# Reading a Mixed Surface: A Helical Binder on a Bacterial HEPN-Domain Protein

The target is a RiboL-PSP-HEPN domain-containing protein from Bacteria. The site poses a chemical problem: greasy side chains lie among acidic and basic ones, and a proline-containing loop borders them. A binder must bury the greasy parts without stranding charges or placing like charges together. The binder here is a 74-residue helical miniprotein.

Target sequence: MQVAVDLRAHLDKITDVETRHFVEEAIKCHEAELYRSAIVMAWLGAMDVLHKYVHSHHLSAFNTEAKRVDGRWKTAKTSDDFGRMGEADFLNRIAAISVIGKNAKEELQKALGLRNGCGHPNSLKVSANKSAAHIETLLQNFFERFA

Starting binder: MKSLKERIIEILRRMLDNTKDPETREALESAIEAVESSDDSDEDEEDYIMIVYEFLGWKLIREFVRAFFEERSS

The predicted pose of the binder on its target:
Amino acid sequence: MQVAVDLRAHLDKITDVETRHFVEEAIKCHEAELYRSAIVMAWLGAMDVLHKYVHSHHLSAFNTEAKRVDGRWKTAKTSDDFGRMGEADFLNRIAAISVIGKNAKEELQKALGLRNGCGHPNSLKVSANKSAAHIETLLQNFFERFA
Amino acid sequence: MKSLKERIIEILRRMLDNTKDPETREALESAIEAVESSDDSDEDEEDYIMIVYEFLGWKLIREFVRAFFEERSS
Repeated sequence: MQVAVDLRAHLDKITDVETRHFVEEAIKCHEAELYRSAIVMAWLGAMDVLHKYVHSHHLSAFNTEAKRVDGRWKTAKTSDDFGRMGEADFLNRIAAISVIGKNAKEELQKALGLRNGCGHPNSLKVSANKSAAHIETLLQNFFERFA
Repeated sequence: MKSLKERIIEILRRMLDNTKDPETREALESAIEAVESSDDSDEDEEDYIMIVYEFLGWKLIREFVRAFFEERSS
């Protein structure tokens, strides 16, 4: 498919091996017409990239902000520890410490909404175009920028 | 040729056999039971995959998807 070929061209721009594998896995789902799986996989890759970026560059600031909002937050030490925070909350926290701007936060919130709407049994079906747009948006604005 | 449901369960059982972590084993066992008990309707085949995602964390979902694409038909 022309769209799938265009998405694969972006793989060479991603230097981190784990990130490239996530993107390739999402594209494979799309090519198999498993569009809901592609959306879920691309989202997981985006969150993995952001978790690692925050861990490497903003760990102290993140922990300070997380604790400010919820005093029960246990200090994160590894990128895996960020998984204790809900995804919507995580986006709010990293926006508050200026890791992402308003436009990037809004794009990620839309992507999360799409994942939530289609990532469950009996959820609404998703078109090829919606799946491809989701992957492309995450590639161009997040994977290539933060990985 | 195995049904999609059978293929998914086979992958999950292989993953279960390859881990000793109790939480991971419990998640995989729950996913297997949920898929086994699901209705074989004419709904989207992705629904079986979405059932698996309800029980698995990020790393396991990725491992499952990779195995799914490496499965060979018999």

All structures and binding outcomes below are computer estimates drawn from predicted interfaces; nothing has been measured in the laboratory.

Each round tests substitutions on the parent sequence, the best design so far. Try to guess each outcome before reading the answer.

## Helix 4 beside E25 and L44

Q: On the binder's helix 4, I61 packs against target L44, and R66 forms a salt bridge with target E25. Is predicted binding preserved, improved or reduced following I61L + R66Y?

A: Reduced, by a large predicted margin, so the parent sequence stays. The model gives no confident placement for either new side chain, so the contacts cannot explain the loss. Tyrosine does remove the positive charge facing E25, but the two substitutions arrive together and neither can be blamed alone.

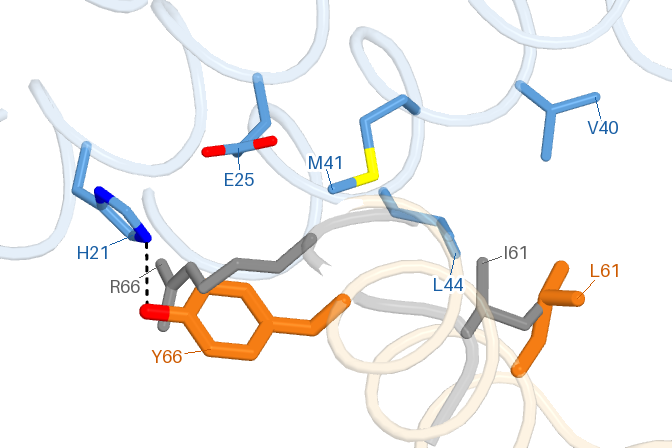
Close-up of I61L + R66Y near target E25, M41 and L44, with old side chains gray, new ones orange and target residues blue. Throughout, dashed lines are the polar contacts of just the one model drawn; some don't hold up in repeat predictions, and the text doesn't count them.

Q: Now R66 changes alone, from the arginine that pairs with target E25 to an acid. Compare the R66D variant with the parent sequence: which is predicted to bind more tightly?

A: Neither; they look equivalent in the prediction, and the parent sequence is kept. D66 hydrogen-bonds to target H21 but sits near E25, a like charge. Binder R62 also loses its salt bridge with E25. The new hydrogen bond may offset some of that cost.

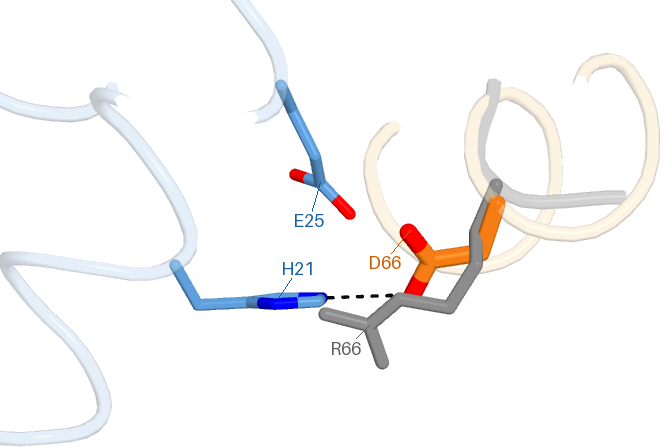
Close-up of R66D with target H21 and E25.

## The acidic loop and the start of helix 3

Q: D44, in the loop before helix 3, forms salt bridges with target R36 and K125. Would swapping the parent sequence for the D44R variant improve the predicted hit?

A: No, a predicted setback, and D44 stays. R44 loses both salt bridges and lies near R36. Repulsion between two positive charges is the likely reason.

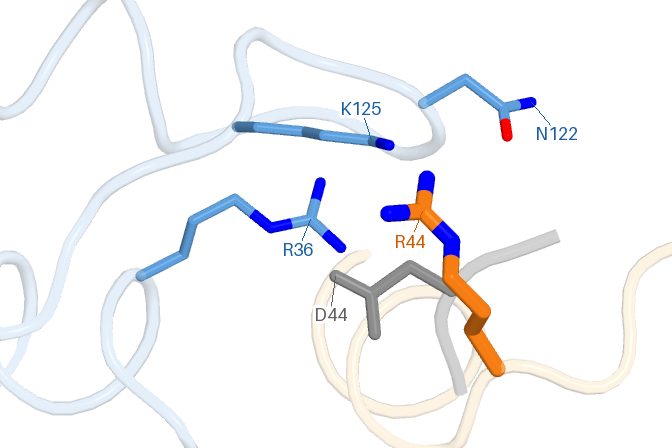
Close-up of D44R with target R36, N122 and K125.

Q: M50, on helix 3, packs against target R36, S37, G119, H120 and P121. What does M50L do to the binder's predicted affinity?

A: It raises it, and M50L joins the parent sequence. L50 still packs on R36, G119, H120 and P121, though the contact with S37 goes. Nearby, D44 swaps its salt bridge with K125 for simple packing. The contact list alone does not predict a gain; perhaps leucine's more compact side chain suits this surface better than flexible methionine.

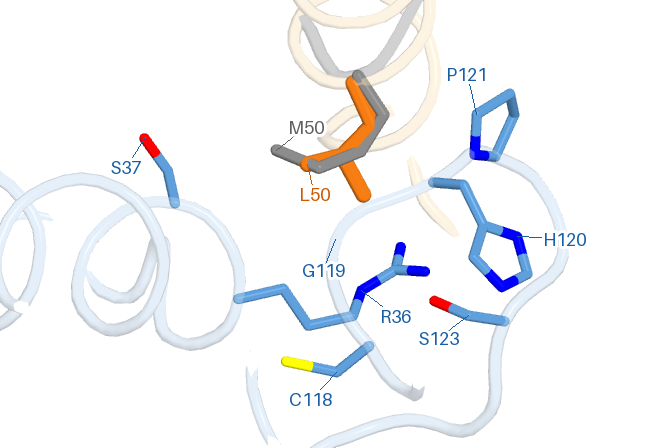
Close-up of M50L with target R36, G119, H120 and P121.

## Helix 4 from F22 to D80

Q: R62 packs on target F22 and forms a salt bridge with target E25. Is this binder predicted to be improved by R62L?

A: It appears so, and R62L is carried forward. L62 packs on H21, F22 and E25, while binder R66 now packs on H21 and E25 as well. A plausible reading is that a nonpolar side chain suits aromatic F22, with R66 still there to offer E25 a positive charge.

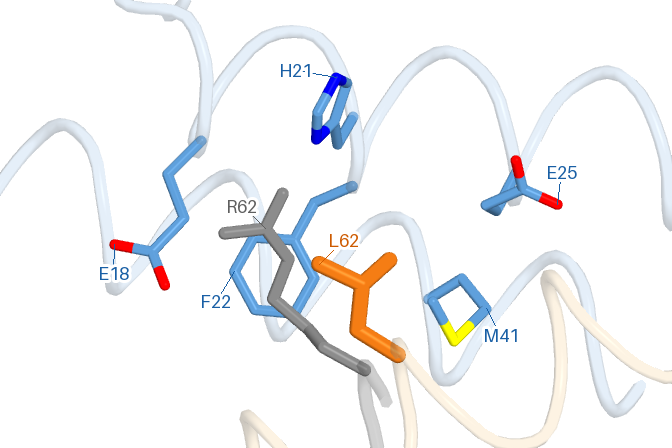
Close-up of R62L with target H21, F22, E25 and M41.

Q: K59 makes only marginal contact with target E18 in the current parent. Is predicted binding preserved, improved or reduced following K59R?

A: Preserved, so the parent sequence does not change. R59 gains salt bridges with target E18 and D80, while binder F68 loses its packing on target L34. New salt bridges need not bring a predicted gain, perhaps because charged groups must give up water to form them.

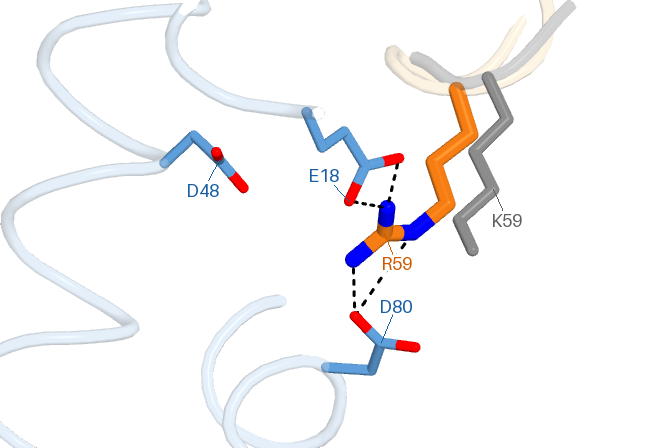
Close-up of K59R with target E18, D48 and D80.

## Helix 3 against the R36 strip and the P121 loop

Q: L50 packs on target R36, G119, H120 and P121. Compare the L50I variant with the parent sequence: which is predicted to bind more tightly?

A: The parent does, so L50 remains. I50 touches the same four residues, and binder Y53 even gains a hydrogen bond to S37, while D44 no longer packs on K125. Leucine and isoleucine are equal in size and similarly greasy, so the difference may come from shape: isoleucine branches closer to the backbone.

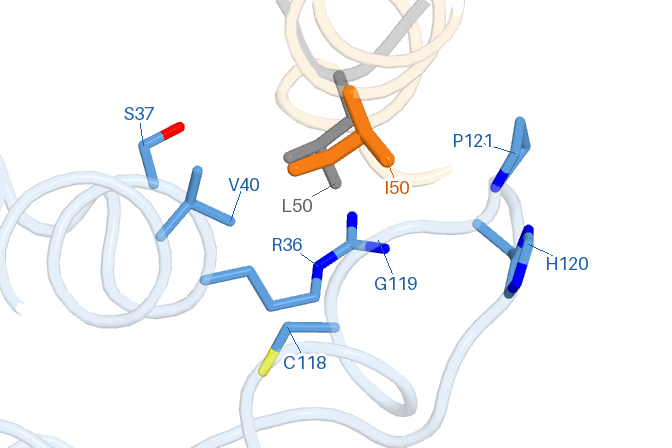
Close-up of L50I with target R36, G119, H120 and P121.

Q: E46 forms a salt bridge with target R36, hydrogen-bonds to S37 and to the backbone of R36 and S37, and packs on L34 and R36. I49 packs on L34. Would swapping the parent sequence for the E46Q + I49F variant improve the predicted hit?

A: No, a large predicted setback, and neither substitution is kept. Neither new side chain has a confident placement. Glutamine is neutral and cannot form a salt bridge with R36, which may contribute, but I49F changes at the same time and the two effects cannot be separated.

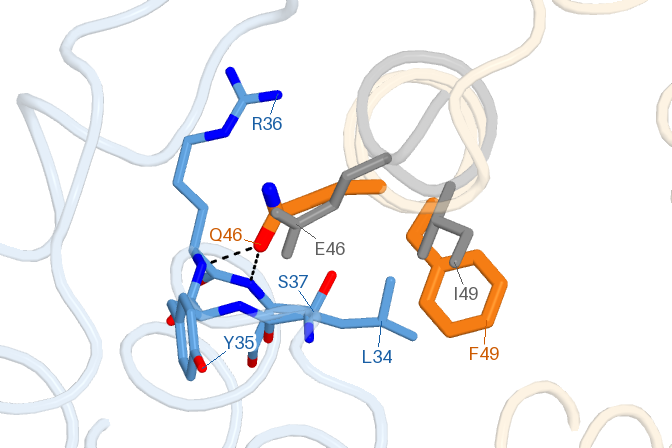
Close-up of E46Q + I49F with target L34, Y35, R36 and S37.

## Aromatic and greasy contacts at L34, P121 and F22

Q: Near the end of helix 4, F68 packs on target L34. What does F68A do to the binder's predicted affinity?

A: It lowers it sharply, and F68 stays. A68 has no confident placement. Alanine is far smaller than phenylalanine, so lost greasy surface is a reasonable inference.

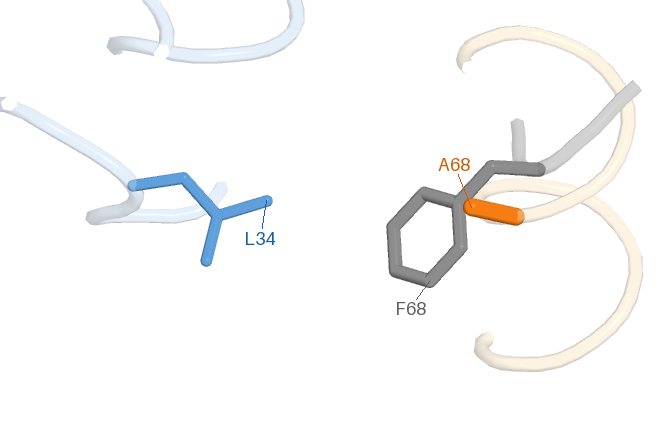
Close-up of F68A with target L34.

Q: I51, on helix 3, packs on target P121. Is this binder predicted to be improved by I51Y?

A: It appears not; the prediction barely moves, and the parent sequence is retained. Y51 also packs on P121, as an aromatic ring readily can. F68 loses its listed contact with L34, yet the estimate holds.

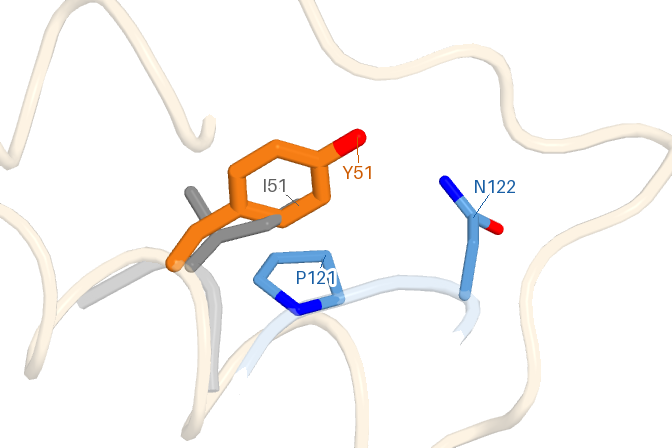
Close-up of I51Y with target P121 and N122.

Q: L62 packs on target H21, F22 and E25. Is predicted binding preserved, improved or reduced following L62Y?

A: Reduced, so L62 stays. Y62 packs on the same three residues, but binder R66 loses both its hydrogen bond to H21 and its packing there. The bulkier tyrosine may crowd R66.

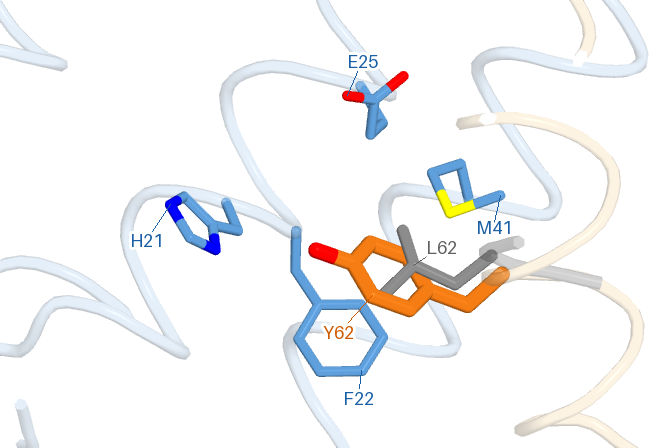
Close-up of L62Y with target H21, F22, E25 and M41.

Q: The same tyrosine returns with a change in the loop, where D44 forms salt bridges with target R36 and K125 and packs on K125. L62 again packs on H21, F22 and E25. Compare the D44E + L62Y variant with the parent sequence: which is predicted to bind more tightly?

A: The parent does, by a wide margin, and it carries on unchanged. E44 keeps K125 but loses the salt bridge with R36. Y62 gains a hydrogen bond to H21, while R66 again loses its contacts there. L62Y alone costs less, so D44E probably adds to the damage, though it is never tested by itself.

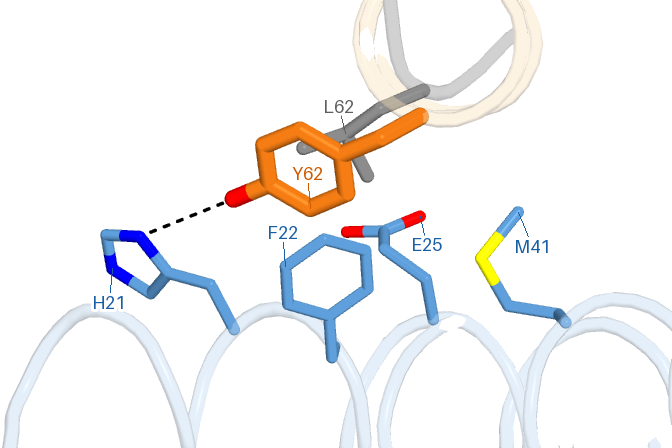
Close-up of L62Y, from the D44E + L62Y variant, with target H21, F22, E25 and M41.

## Helix 4 at D48, and E46 at R36

Q: I49 packs on target L34, and W58 packs on target L44, M47 and H51. Would swapping the parent sequence for the I49D + W58I variant improve the predicted hit?

A: No, a large predicted setback, so both original residues stay. Neither new side chain is placed confidently. An acid is a poor match for greasy L34, which may matter, but the pair cannot be untangled.

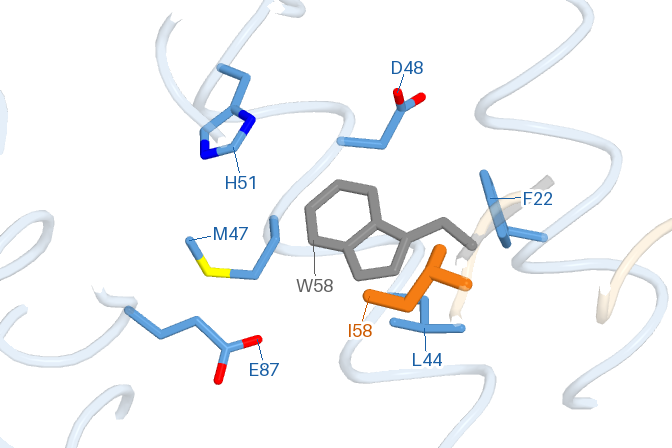
Close-up of W58I, with the variant laid onto the earlier design's pose, near target L44, M47, D48 and H51.

Q: E46 has its salt bridge with target R36, its hydrogen bonds around R36 and S37, and its packing on L34 and R36. What does E46A do to the binder's predicted affinity?

A: It lowers it greatly, and E46 remains. A46 only packs on R36, and the whole pose shifts: binder D47 loses its contacts with P121 and N122, while L50 reaches V40 and R115. Alanine has no charge to offer R36, the likeliest root of the loss.

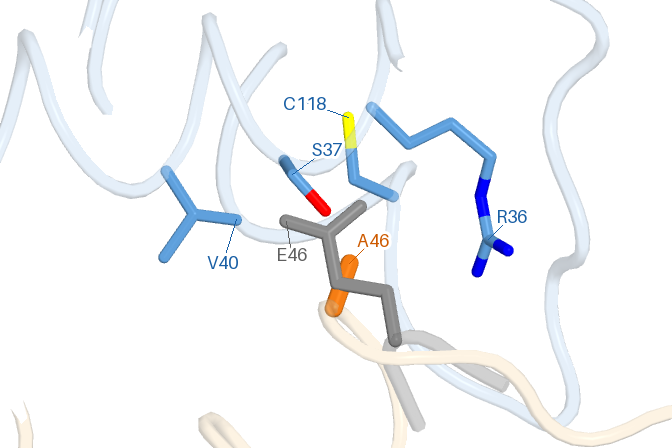
Close-up of E46A, with the old binder laid onto the new pose, near target R36, S37, V40 and C118.

Q: At the same position, with the same starting contacts, the acid is now kept but shortened. Is this binder predicted to be improved by E46D?

A: It appears not; predicted binding worsens, and E46 stays. D46 retains every type of contact that E46 makes, so the contacts do not explain the drop. The shorter side chain may hold them less comfortably.

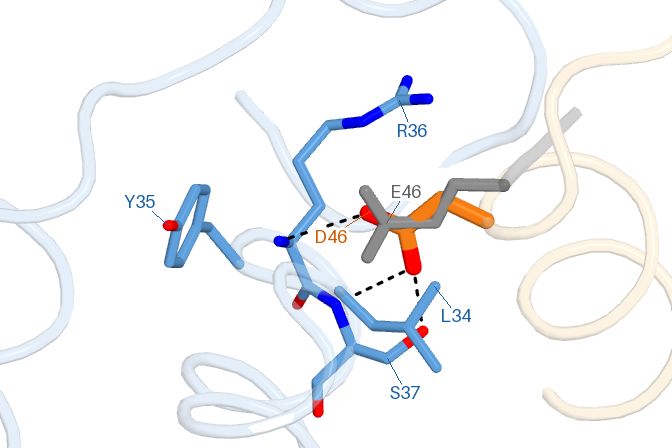
Close-up of E46D with target L34, Y35, R36 and S37.

Q: W58 packs on target L44, M47 and H51, and K59 makes marginal contact with target E18. Is predicted binding preserved, improved or reduced following W58R + K59R?

A: Improved, and both substitutions enter the parent sequence. R58 forms a salt bridge with target D48, hydrogen-bonds to H51 and packs on F22, L44 and D48. R59 forms salt bridges with E18 and D80. Positive charge suits this acidic patch. K59R alone leaves the prediction flat, so W58R, or the pairing, probably matters more; W58R is not tested alone.

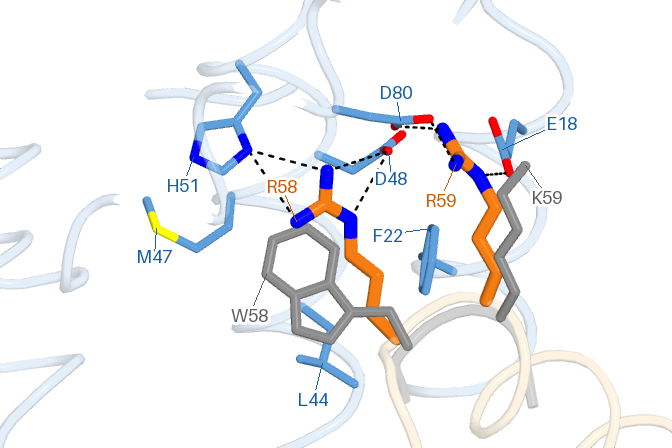
Close-up of W58R + K59R with target E18, L44, D48, H51 and D80.

## The loop edge and the L44 contact

Q: D42, in the loop, has no steady target contact, while I61 packs on target L44. Compare the D42E + I61T variant with the parent sequence: which is predicted to bind more tightly?

A: The parent does, by a large margin, and it stands. T61 still packs on L44, and E42 still has no steady contact. Elsewhere, D44 loses its salt bridge with K125, and Y53 trades S37 for L44 and R115. Threonine is more polar than isoleucine, a possible reason, but the paired change leaves the cause open.

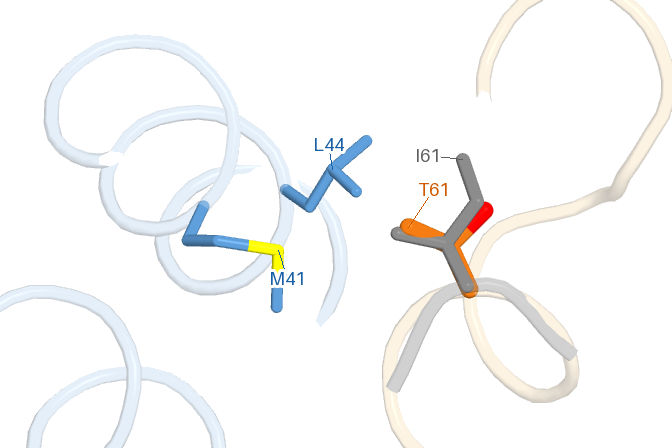
Close-up of I61T, from the D42E + I61T variant, with target M41 and L44.

## The final design

The best design overall carries M50L, R62L, W58R and K59R, and is predicted to bind far better than the starting sequence.

Final binder: MKSLKERIIEILRRMLDNTKDPETREALESAIEAVESSDDSDEDEEDYILIVYEFLGRRLILEFVRAFFEERSS

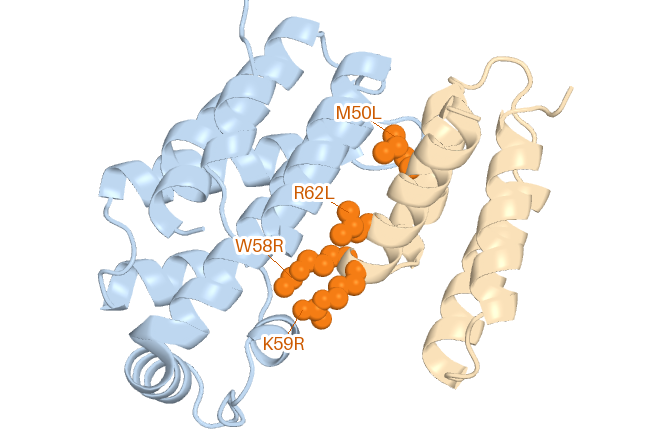
The whole final complex, with the target pale blue, the binder pale orange and the side chains that differ from the start shown as orange spheres.

## What this target wants from a binder

The predictions favor an acid facing target R36. Position 46 wants glutamate specifically: aspartate is worse and alanine far worse. Position 44 favors aspartate; arginine there invites repulsion, and glutamate looks doubtful, though it is tested only beside L62Y.

Greasy contacts need the right shape. Position 50 favors leucine over methionine or isoleucine, and position 62 favors leucine over arginine or tyrosine. Position 68 needs a large side chain such as phenylalanine against L34. Position 51 is tolerant, taking isoleucine or tyrosine against P121. Keeping isoleucine at 49 and 61 is prudent, but their changes were always paired with others.

Near E18, D48 and D80, the predictions favor arginines at 58 and 59 together, although arginine at 59 alone adds nothing. Position 66 tolerates aspartate in the starting background, a result that may not carry over now that 62 is leucine.

What to avoid is positive charge beside R36, loss of the acid at 46, and trimming the aromatic at 68. Contact counts also deserve caution: some substitutions keep their contacts and still score worse, while others gain salt bridges with no predicted benefit.